An antibody Fv against the RNA polymerase subunit Rpo4

The surface of Rpo4 covered by this antibody comprised an extended stretch near the N-terminus, the helices that follow it, and a helix and loop from farther along the chain. The target was the DNA-directed RNA polymerase subunit from a Candidatus Woesearchaeota archaeon. All structures and outcomes described here were computed, and no affinity was measured.

Target sequence: MKPKIISEEPMTLVEVKEYLKRLKEKNIELGFRAAKTEEYLNQVPVLDKKTAIELKEKLESLKITRLKPAMIVKIVDLVPKTLDDLKAVLQGFQSSVSTEDMKKILSVINDVVKE

Starting design: VH: QVQLVQSGAEVKKPGSSVKVSCKASGGEDLLYTYGWVRQAPGQGLEWVGSVDELLDTANYARKFQGRVTITADKSSNIAYMELTSLRFEDTAVYYCARYTFELDIQSLSLVVDEDDVWGQGTTVTVSS VL: QSALTQPPSASGSPGQSVTISCTGTYNDIGSYNSISWYQQHAGKVPKLMIFEVSFRLSGVPDRFSGSKSGNTASLTVSGLQAEDEADYYCSSFTLLPFTMVFGGGTKLTVL

This is the structural model for those sequences.
């Protein structure tokens, strides 16, 4: 019987990459789906670990009520640099973020991720 | 099967330091977070801090920032909590707990299961 | 302050219902942080009862239920029994990074 899950949090692609790397460092064999995910992530451009962690932390520290965890994950994965790009990334979420808050988000992104 | 065994009771003077260890035995196939929670006599539970193996980071409650260091030795499965500049108010039972991290590959989510494991506690007494 | 506020005590007669509140900020309770409840009998190690606001661990009786509204989480103990007399702590935590905070605790007395 597998245990019941007591907590769940969405991961950035950088965090997924790190998880898989740590399992391999502990000599834990990856299952088929995990191995395919690792193969995919090695081909996708993602932020370096330090930058991804800093960006996520700073976005969380804005304390924007309507900015959900899954939205922050999407921002860290896609790094939208303009208002139009940010709107596109946040499209489809049930939480509307004001234009004023989007400008705060963009300021953090452009400060942490320098071209 | 995993068990957490903590180091023995300590009697310390004010201004000194204490380092409590927490050794996991059995069950070693995943990533873990080690947390430290204390309880002063007749008082409630208080989170001290944690260290996680995924991000290699430690996080501390604001009250302990600057006085606590929490580490984990990945090769030996021992976590440590060191508290410096001890005060009489630091007299408490210090518990370690370990949480198991798993990736849910379909949702790309980190999950923790209900099998949290607590150590037996380590009594730290600060007395002059 | 990130501390969660609980009433220091609560009481009820056998068979009644008691609700224990846990109030924090948006970042502690109103957000998507995991909310848990622990039970601690005198002289015992704390025991996780409720996680993710409302989910009971295996072996926890149905009379324990959790909920959340705004920045307040609640633990309700219905059909109160003598064995429910204990201290109850709420907690709020995240996984990435792992952070946690406890409430001050509520001593539940069964009259």
């Amino acid at each position: 019987m597998k245990p019941k899950i007591i907590s769940e949090e969405p991961m950035t692609l950088v965090e997924v990459k790190e998880y898989l790397k740590r399992l391999k460092e502990k000599n834990i064999e990856l299952g088929f789906r995990a191995a395919k995910t690792e193969e995919y992530l090695n081909q996708v451009p993602v932020l370096d670990k330090k930058t991804a962690i800093e960006l996520k932390e700073k976005l969380e520290s804005l304390k924007i009520t309507r900015l959900k965890p899954a939205m922050i994950v999407k921002i860290v994965d896609l790094v939208p640099k303009t208002l139009d790009d940010l709107k596109a990334v946040l499209q489809g979420f049930q939480s509307s973020v004001s234009t004023e808050d989007m400008k705060k988000i963009l300021s953090v992104i452009n400060d942490v991720v320098k071209e | 099967q995993v068990q957490l065994v903590q180091s023995g009771a300590e009697v310390k003077k004010p201004g000194s330091s204490v380092k409590v260890s927490c050794k996991a035995s059995g069950g070693e196939d995943l990533l873990y977070t080690y947390g430290w929670v204390r309880q002063a006599p007749g008082q409630g539970l208080e989170w001290v801090g944690s260290v996680d193996e995924l991000l290699d980071t430690a996080n501390y409650a604001r009250k302990f920032q600057g006085r606590v260091t929490i580490t984990a030795d990945k090769s030996s499965n021992i976590a440590y909590m060191e508290l410096t500049s001890l005060r009489f108010e630091d007299t408490a039972v210090y518990y370690c707990a370990r949480y198991t991290f798993e990736l849910d590959i379909q949702s790309l989510s980190l999950v923790v299961d209900e099998d949290d494991v607590w150590g037996q506690g380590t009594t730290v007494t600060v007395s002059s | 302050q990130s501390a969660l506020t609980q009433p220091p005590s609560a009481s009820g007669s056998p068979g009644q219902s008691v609700t224990i509140s846990c109030t924090g900020t948006y970042n502690d309770i109103g957000s998507y942080n995991s909310i848990s409840w622990y039970q601690q009998h005198a002289g015992k190690v704390p025991k996780l009862m409720i996680f993710e606001v409302s989910f009971r661990l295996s072996g926890v009786p149905d009379r324990f239920s959790g909920s959340k509204s705004g920045n307040t989480a609640s633990l309700t103990v219905s059909g109160l029994q003598a064995e429910d007399e204990a201290d109850y702590y709420c907690s709020s935590f995240t996984l990435l990074p792992f952070t946690m905070v406890f409430g001050g605790g509520t001593k539940l007395t069964v009259l």

Numbering runs sequentially along each chain. Binder residues carry the prefix VH or VL, and those without a prefix belong to the target.

In the starting model, the VH CDR3 loop lay along the target from K4 to M11, pairing backbone with backbone as in a β-sheet. VH CDR1 and CDR2 met the helix bearing Y19, R22 and K26, while the VL loops reached S7, E9 and the region from K63 to P69. Each step was made on the current lead, initially this design, and compared with it.

The first step, VL L96F, left predicted binding essentially unchanged. The leucine in CDR3 had rested against E9, whereas the phenylalanine lay against M11 and E15, keeping the backbone hydrogen bond to E9. One set of contacts had apparently been traded for another of similar worth, and the mutation was not kept.

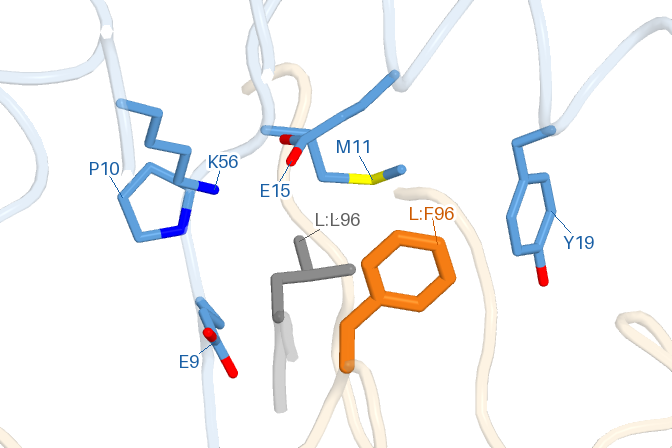
VL L96F is shown near E9, M11 and E15, with the old side chain in gray, the new one in orange and target residues in blue. These views use one predicted model apiece and draw its polar contacts as dashes; the text follows the consensus of the predictions, so the two can differ.

With VH E53D, the design ranked about level with the current lead. The shorter acid in CDR2 preserved both the salt bridge to K26 and the backbone hydrogen bond to R22, perhaps because a flexible lysine can adjust to either length. Glutamate stayed.

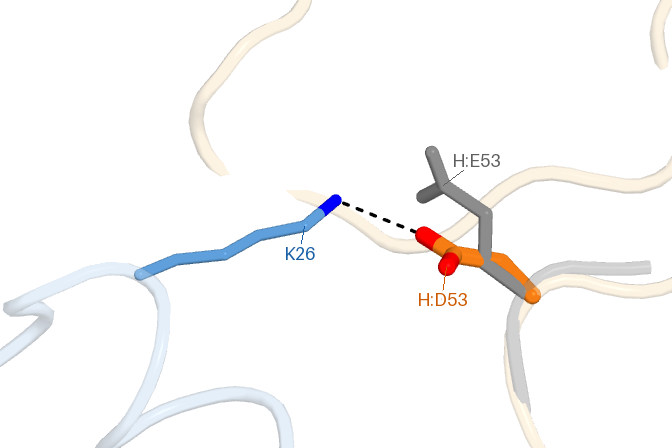
VH E53D is shown beside K26.

VH L108D + VH D115S was predicted to diminish binding greatly. VH L108 had lain against V16 and exchanged backbone hydrogen bonding with M11, while VH D115 had no consistent partner. The mutant could not be placed reliably on the target. The cost of putting a charge against nonpolar V16 is a likely cause, although the two mutations were not separated. Both were dropped.

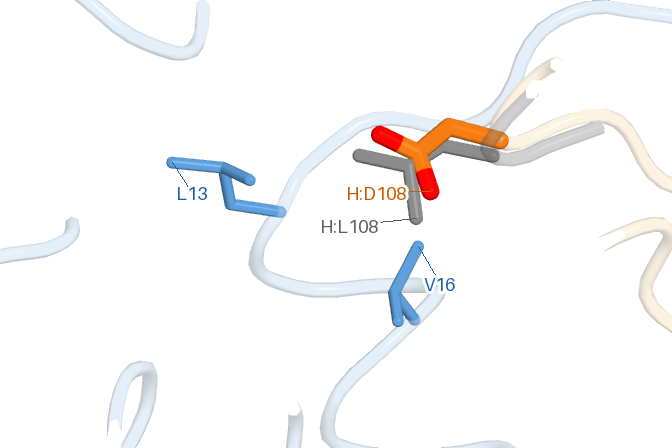
VH L108D is shown with L13 and V16.

The next step, VH L108Q + VH L110H, ranked far lower and was discarded. Besides the contact of VH L108 with V16, the current lead had VH L110 paired with the backbone of E9, its side chain against M11 and Y19. No dependable model of the mutant complex emerged. Even without a full charge, polar groups seemed ill suited to this hydrophobic patch, though neither mutation could be blamed individually.

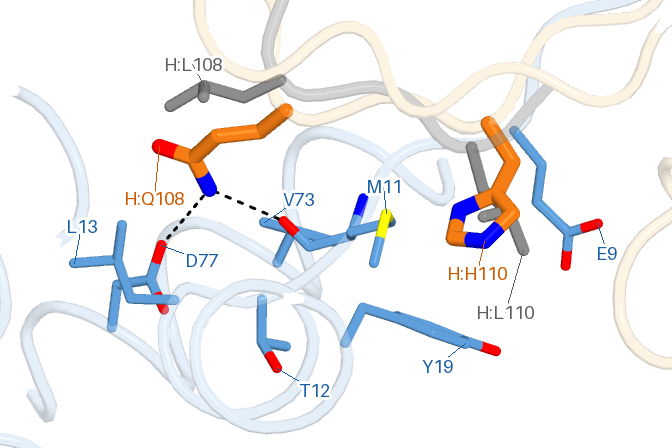
VH L108Q + VH L110H is shown among target residues including E9, M11, L13 and Y19.

VL Y32H + VL S34L was predicted to diminish binding. In CDR1, the tyrosine had leaned on K68 and P69, and the serine had hydrogen-bonded to S7. Histidine offers a smaller ring, and a leucine side chain cannot form that bond, so either might have mattered. The mutant's position on the target was too uncertain to say more, and the original residues remained.

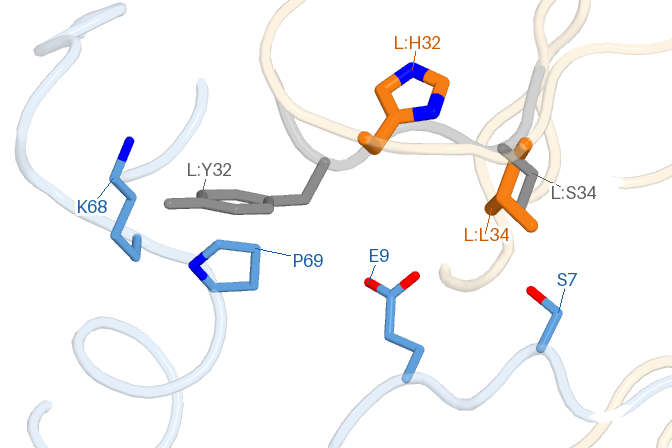
VL Y32H + VL S34L is shown with S7, E9, K68 and P69.

VH I105L made no appreciable difference to the ranking. Both isomers sat against R33, A34 and T37, suggesting that this CDR3 position was indifferent to where the side chain branched. Isoleucine was retained.

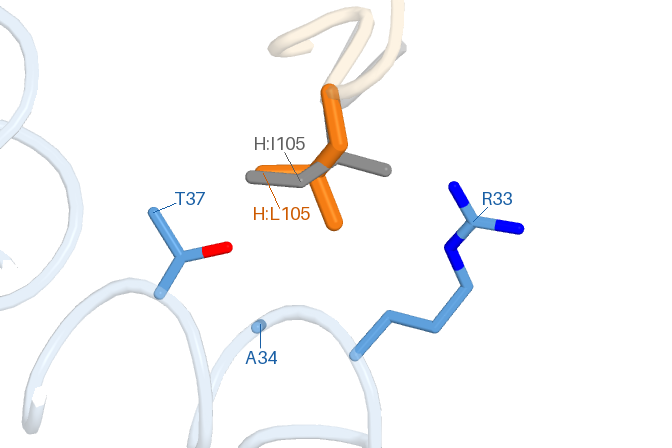
VH I105L is shown against R33, A34 and T37.

VH F101E was predicted to boost binding, and the mutant became the current lead. The phenylalanine in CDR3 had only grazed Y19, and with glutamate there a backbone hydrogen bond to Y19 appeared. Elsewhere, VH L31 gained contact with K26, while the hydrogen bonds from VH E53 to R22 and VL S34 to S7 were lost. The glutamate formed no salt bridge, and these contacts did not clearly explain the gain.

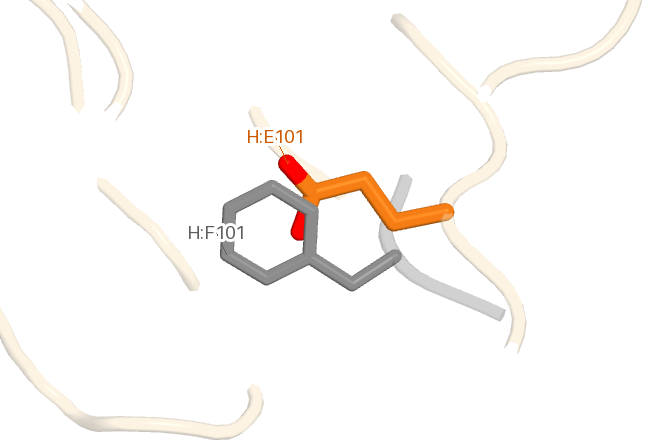
VH F101E is shown with no target residue near enough to be drawn.

The design carrying VH D113V + VL T94R ranked higher, and both mutations were carried forward. VH V113 lay against P3 as the aspartate had, but offered the proline a nonpolar surface. In VL CDR3, the threonine had scarcely reached E9, whereas the arginine formed salt bridges with E9 and E60, at the price of approaching the like-charged K56. Charge pairing is an attractive explanation, but the valine may have shared in the gain.

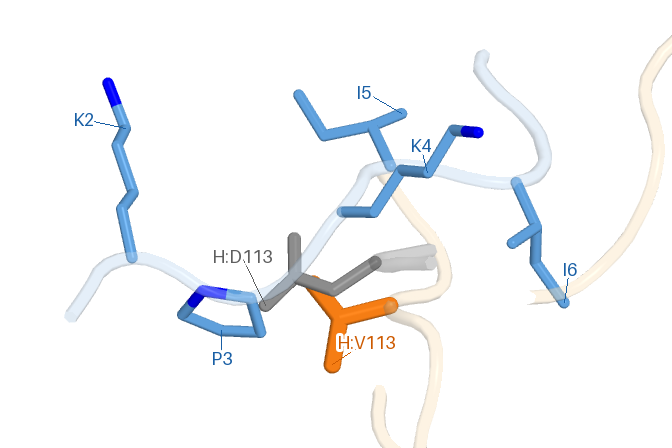
VH D113V, one mutation of the pair, is shown beside the target stretch from K2 to I6.

Predicted binding held steady with VH L103M. Methionine kept the leucine's contacts with V16 and Y19, including the backbone hydrogen bond, and also reached M11, while VH S107 lost its hydrogen bond to E8. Either nonpolar side chain appeared adequate at this CDR3 position, and leucine stayed.

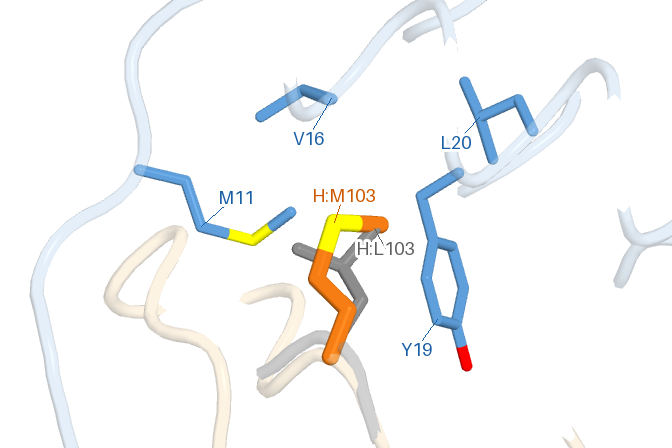
VH L103M is shown with M11, V16, Y19 and L20.

VH L55V + VH I105D ranked lower and was not adopted. At VH position 55, in CDR2, a backbone hydrogen bond modelled to K49 survived the mutation. VH I105 had been seated against R33 and T37, but the aspartate only brushed R33 and A34 and made no salt bridge with the arginine. Since leucine had been tolerated there, lost nonpolar contact is a plausible cause, although the valine was not tested alone.

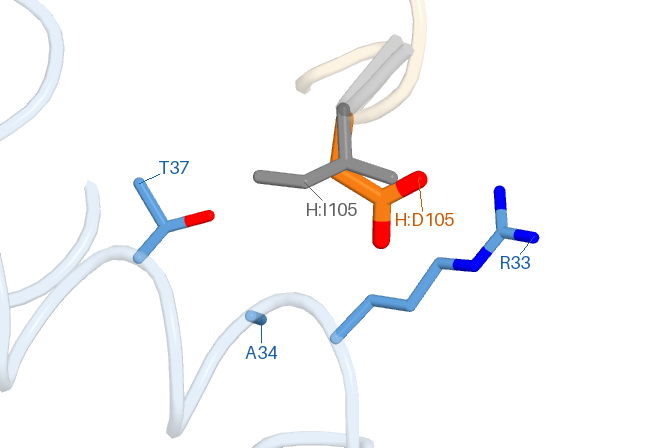
VH I105D, one mutation of the pair, is shown near R33, A34 and T37.

A boost in binding was predicted for VL S31L, which joined the current lead. The CDR1 serine had made no lasting contact, whereas leucine extended to E60 and P69. It probably covered the proline ring and the aliphatic part of the glutamate, enlarging the interface. Contacts also shifted on the other chain, where VH L31 moved from Y19 and R22 to K26 and I28.

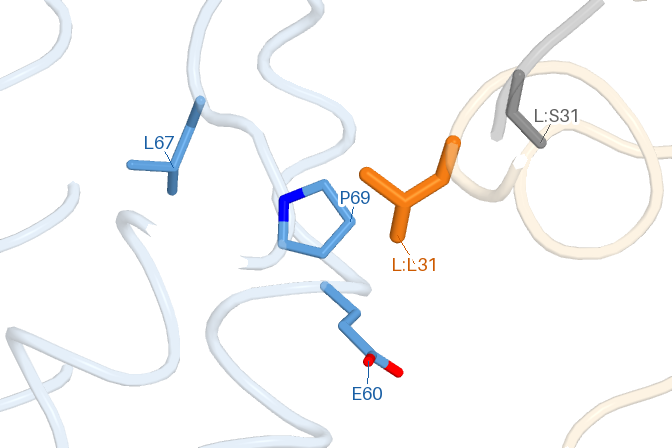
VL S31L is shown with E60, L67 and P69.

At the neighbouring position, VL Y32W was predicted to diminish binding. In the current lead, the tyrosine now lay against E9, E60 and P69 and hydrogen-bonded to E60. Tryptophan kept E9 and P69 but lost E60 altogether. The larger ring apparently could not replace a well-placed hydroxyl, and tyrosine was kept.

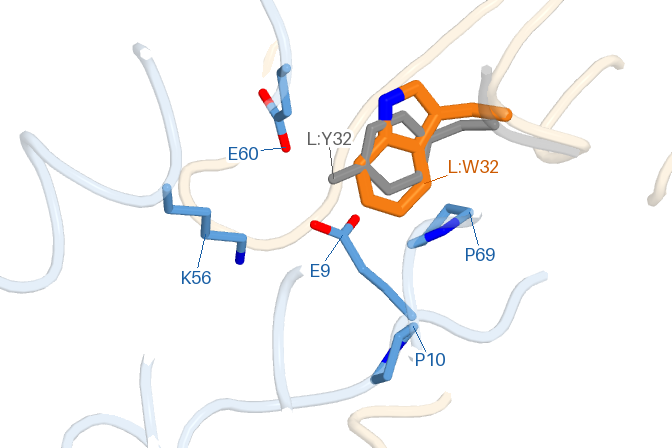
VL Y32W is shown among E9, P10, K56, E60 and P69.

VH E53S ranked neither higher nor lower to any real extent. By this stage the glutamate made only glancing contact with K26, and the serine had no regular partner. VH L31 also lost K26 and I28, and VH E101 its hydrogen bond to Y19, at no evident cost. The acid seemed dispensable in this setting, but the current lead stood.

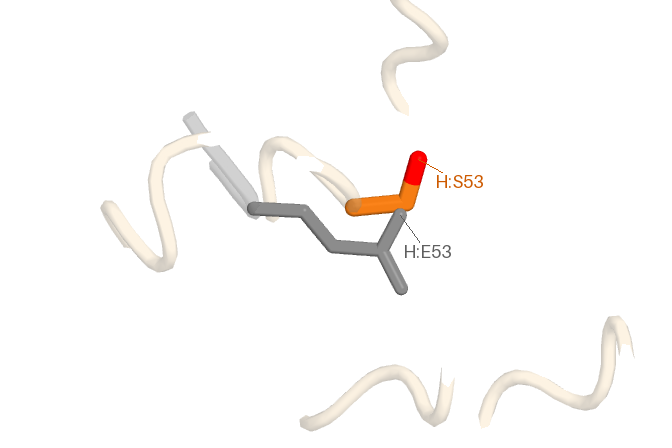
VH E53S is shown with no target residue within drawing range.

For VH L55W, the prediction was again one of little change. The backbone at this position was now hydrogen-bonded to R22, and tryptophan preserved that bond while spreading over E18, Y19 and R22. Across the interface, VL R94 lost its salt bridge to E60, which may have offset the added contact. The mutation was left out.

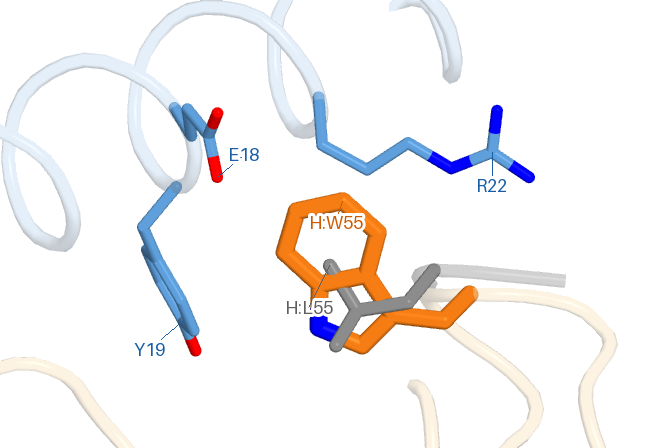
VH L55W is shown against E18, Y19 and R22.

VH Q106G + VL F93L ranked higher and became the current lead. Glutamine and glycine alike made only marginal contact with R33, and the leucine in VL CDR3 hardly met S7, where phenylalanine had pressed on I6 and S7. VH V112 gained contact with S7 and VL R94 with E9, while the hydrogen bond from VH E101 to Y19 and the contacts of VH I105 with T37 and VH V113 with K4 disappeared. Smaller residues may have let the loops settle differently, but the contacts gave no clear reason for the gain, and neither mutation was isolated.

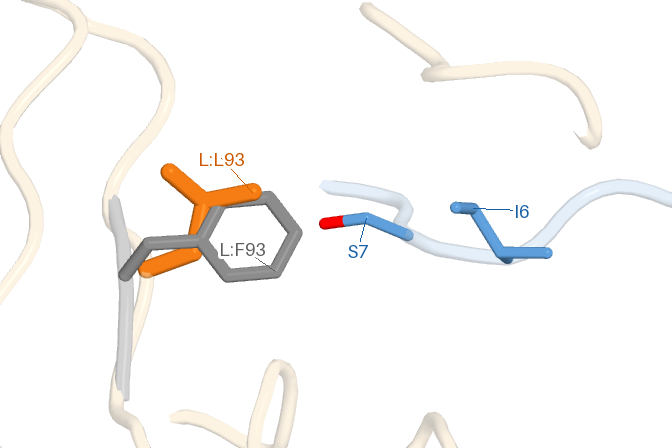
VL F93L, one mutation of the pair, is shown next to I6 and S7.

This design was the best overall and ranked far higher than the start, with a confidently predicted interface. It carried VH F101E + VH Q106G + VH D113V + VL S31L + VL F93L + VL T94R.

Final design: VH: QVQLVQSGAEVKKPGSSVKVSCKASGGEDLLYTYGWVRQAPGQGLEWVGSVDELLDTANYARKFQGRVTITADKSSNIAYMELTSLRFEDTAVYYCARYTEELDIGSLSLVVVEDDVWGQGTTVTVSS VL: QSALTQPPSASGSPGQSVTISCTGTYNDIGLYNSISWYQQHAGKVPKLMIFEVSFRLSGVPDRFSGSKSGNTASLTVSGLQAEDEADYYCSSLRLLPFTMVFGGGTKLTVL

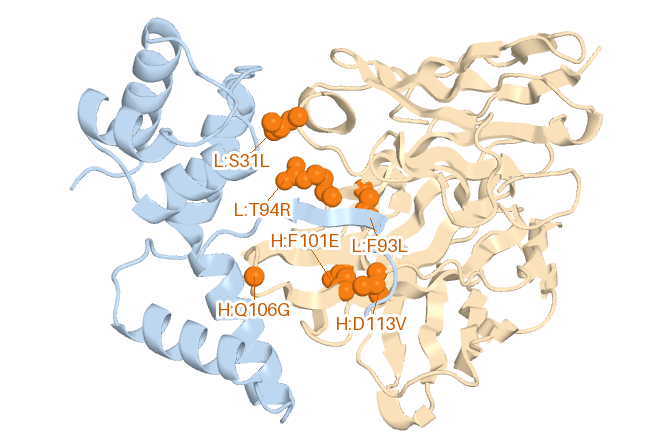
The whole final complex is shown with the target in pale blue, the binder in pale orange and the side chains that differ from the start as orange spheres.

Taken together, the predictions favored a binder that paired its backbone with the target from K4 to M11, through VH L108, VH L110, VH V112 and VH E114, and covered M11, V16 and Y19 with nonpolar side chains at VH positions 103, 108 and 110. An aliphatic residue at VH position 105 suited the surface around R33 and A34. Near E9, E60 and P69, they favored leucine at VL position 31, tyrosine at VL position 32 and arginine at VL position 94, the last introduced together with valine against P3. Glutamate was preferred to phenylalanine at VH position 101, and the smaller pair VH G106 and VL L93 to the originals, for uncertain reasons.

The predictions argued against polar or charged replacements at VH positions 105, 108 and 110, although these were only tried within pairs, and against giving up the hydroxyl of VL Y32. Larger side chains at VH position 55 and VL position 96 brought no predicted benefit. Added bulk was favored where a leucine reached the surface around E60 and P69 that a serine had left uncovered.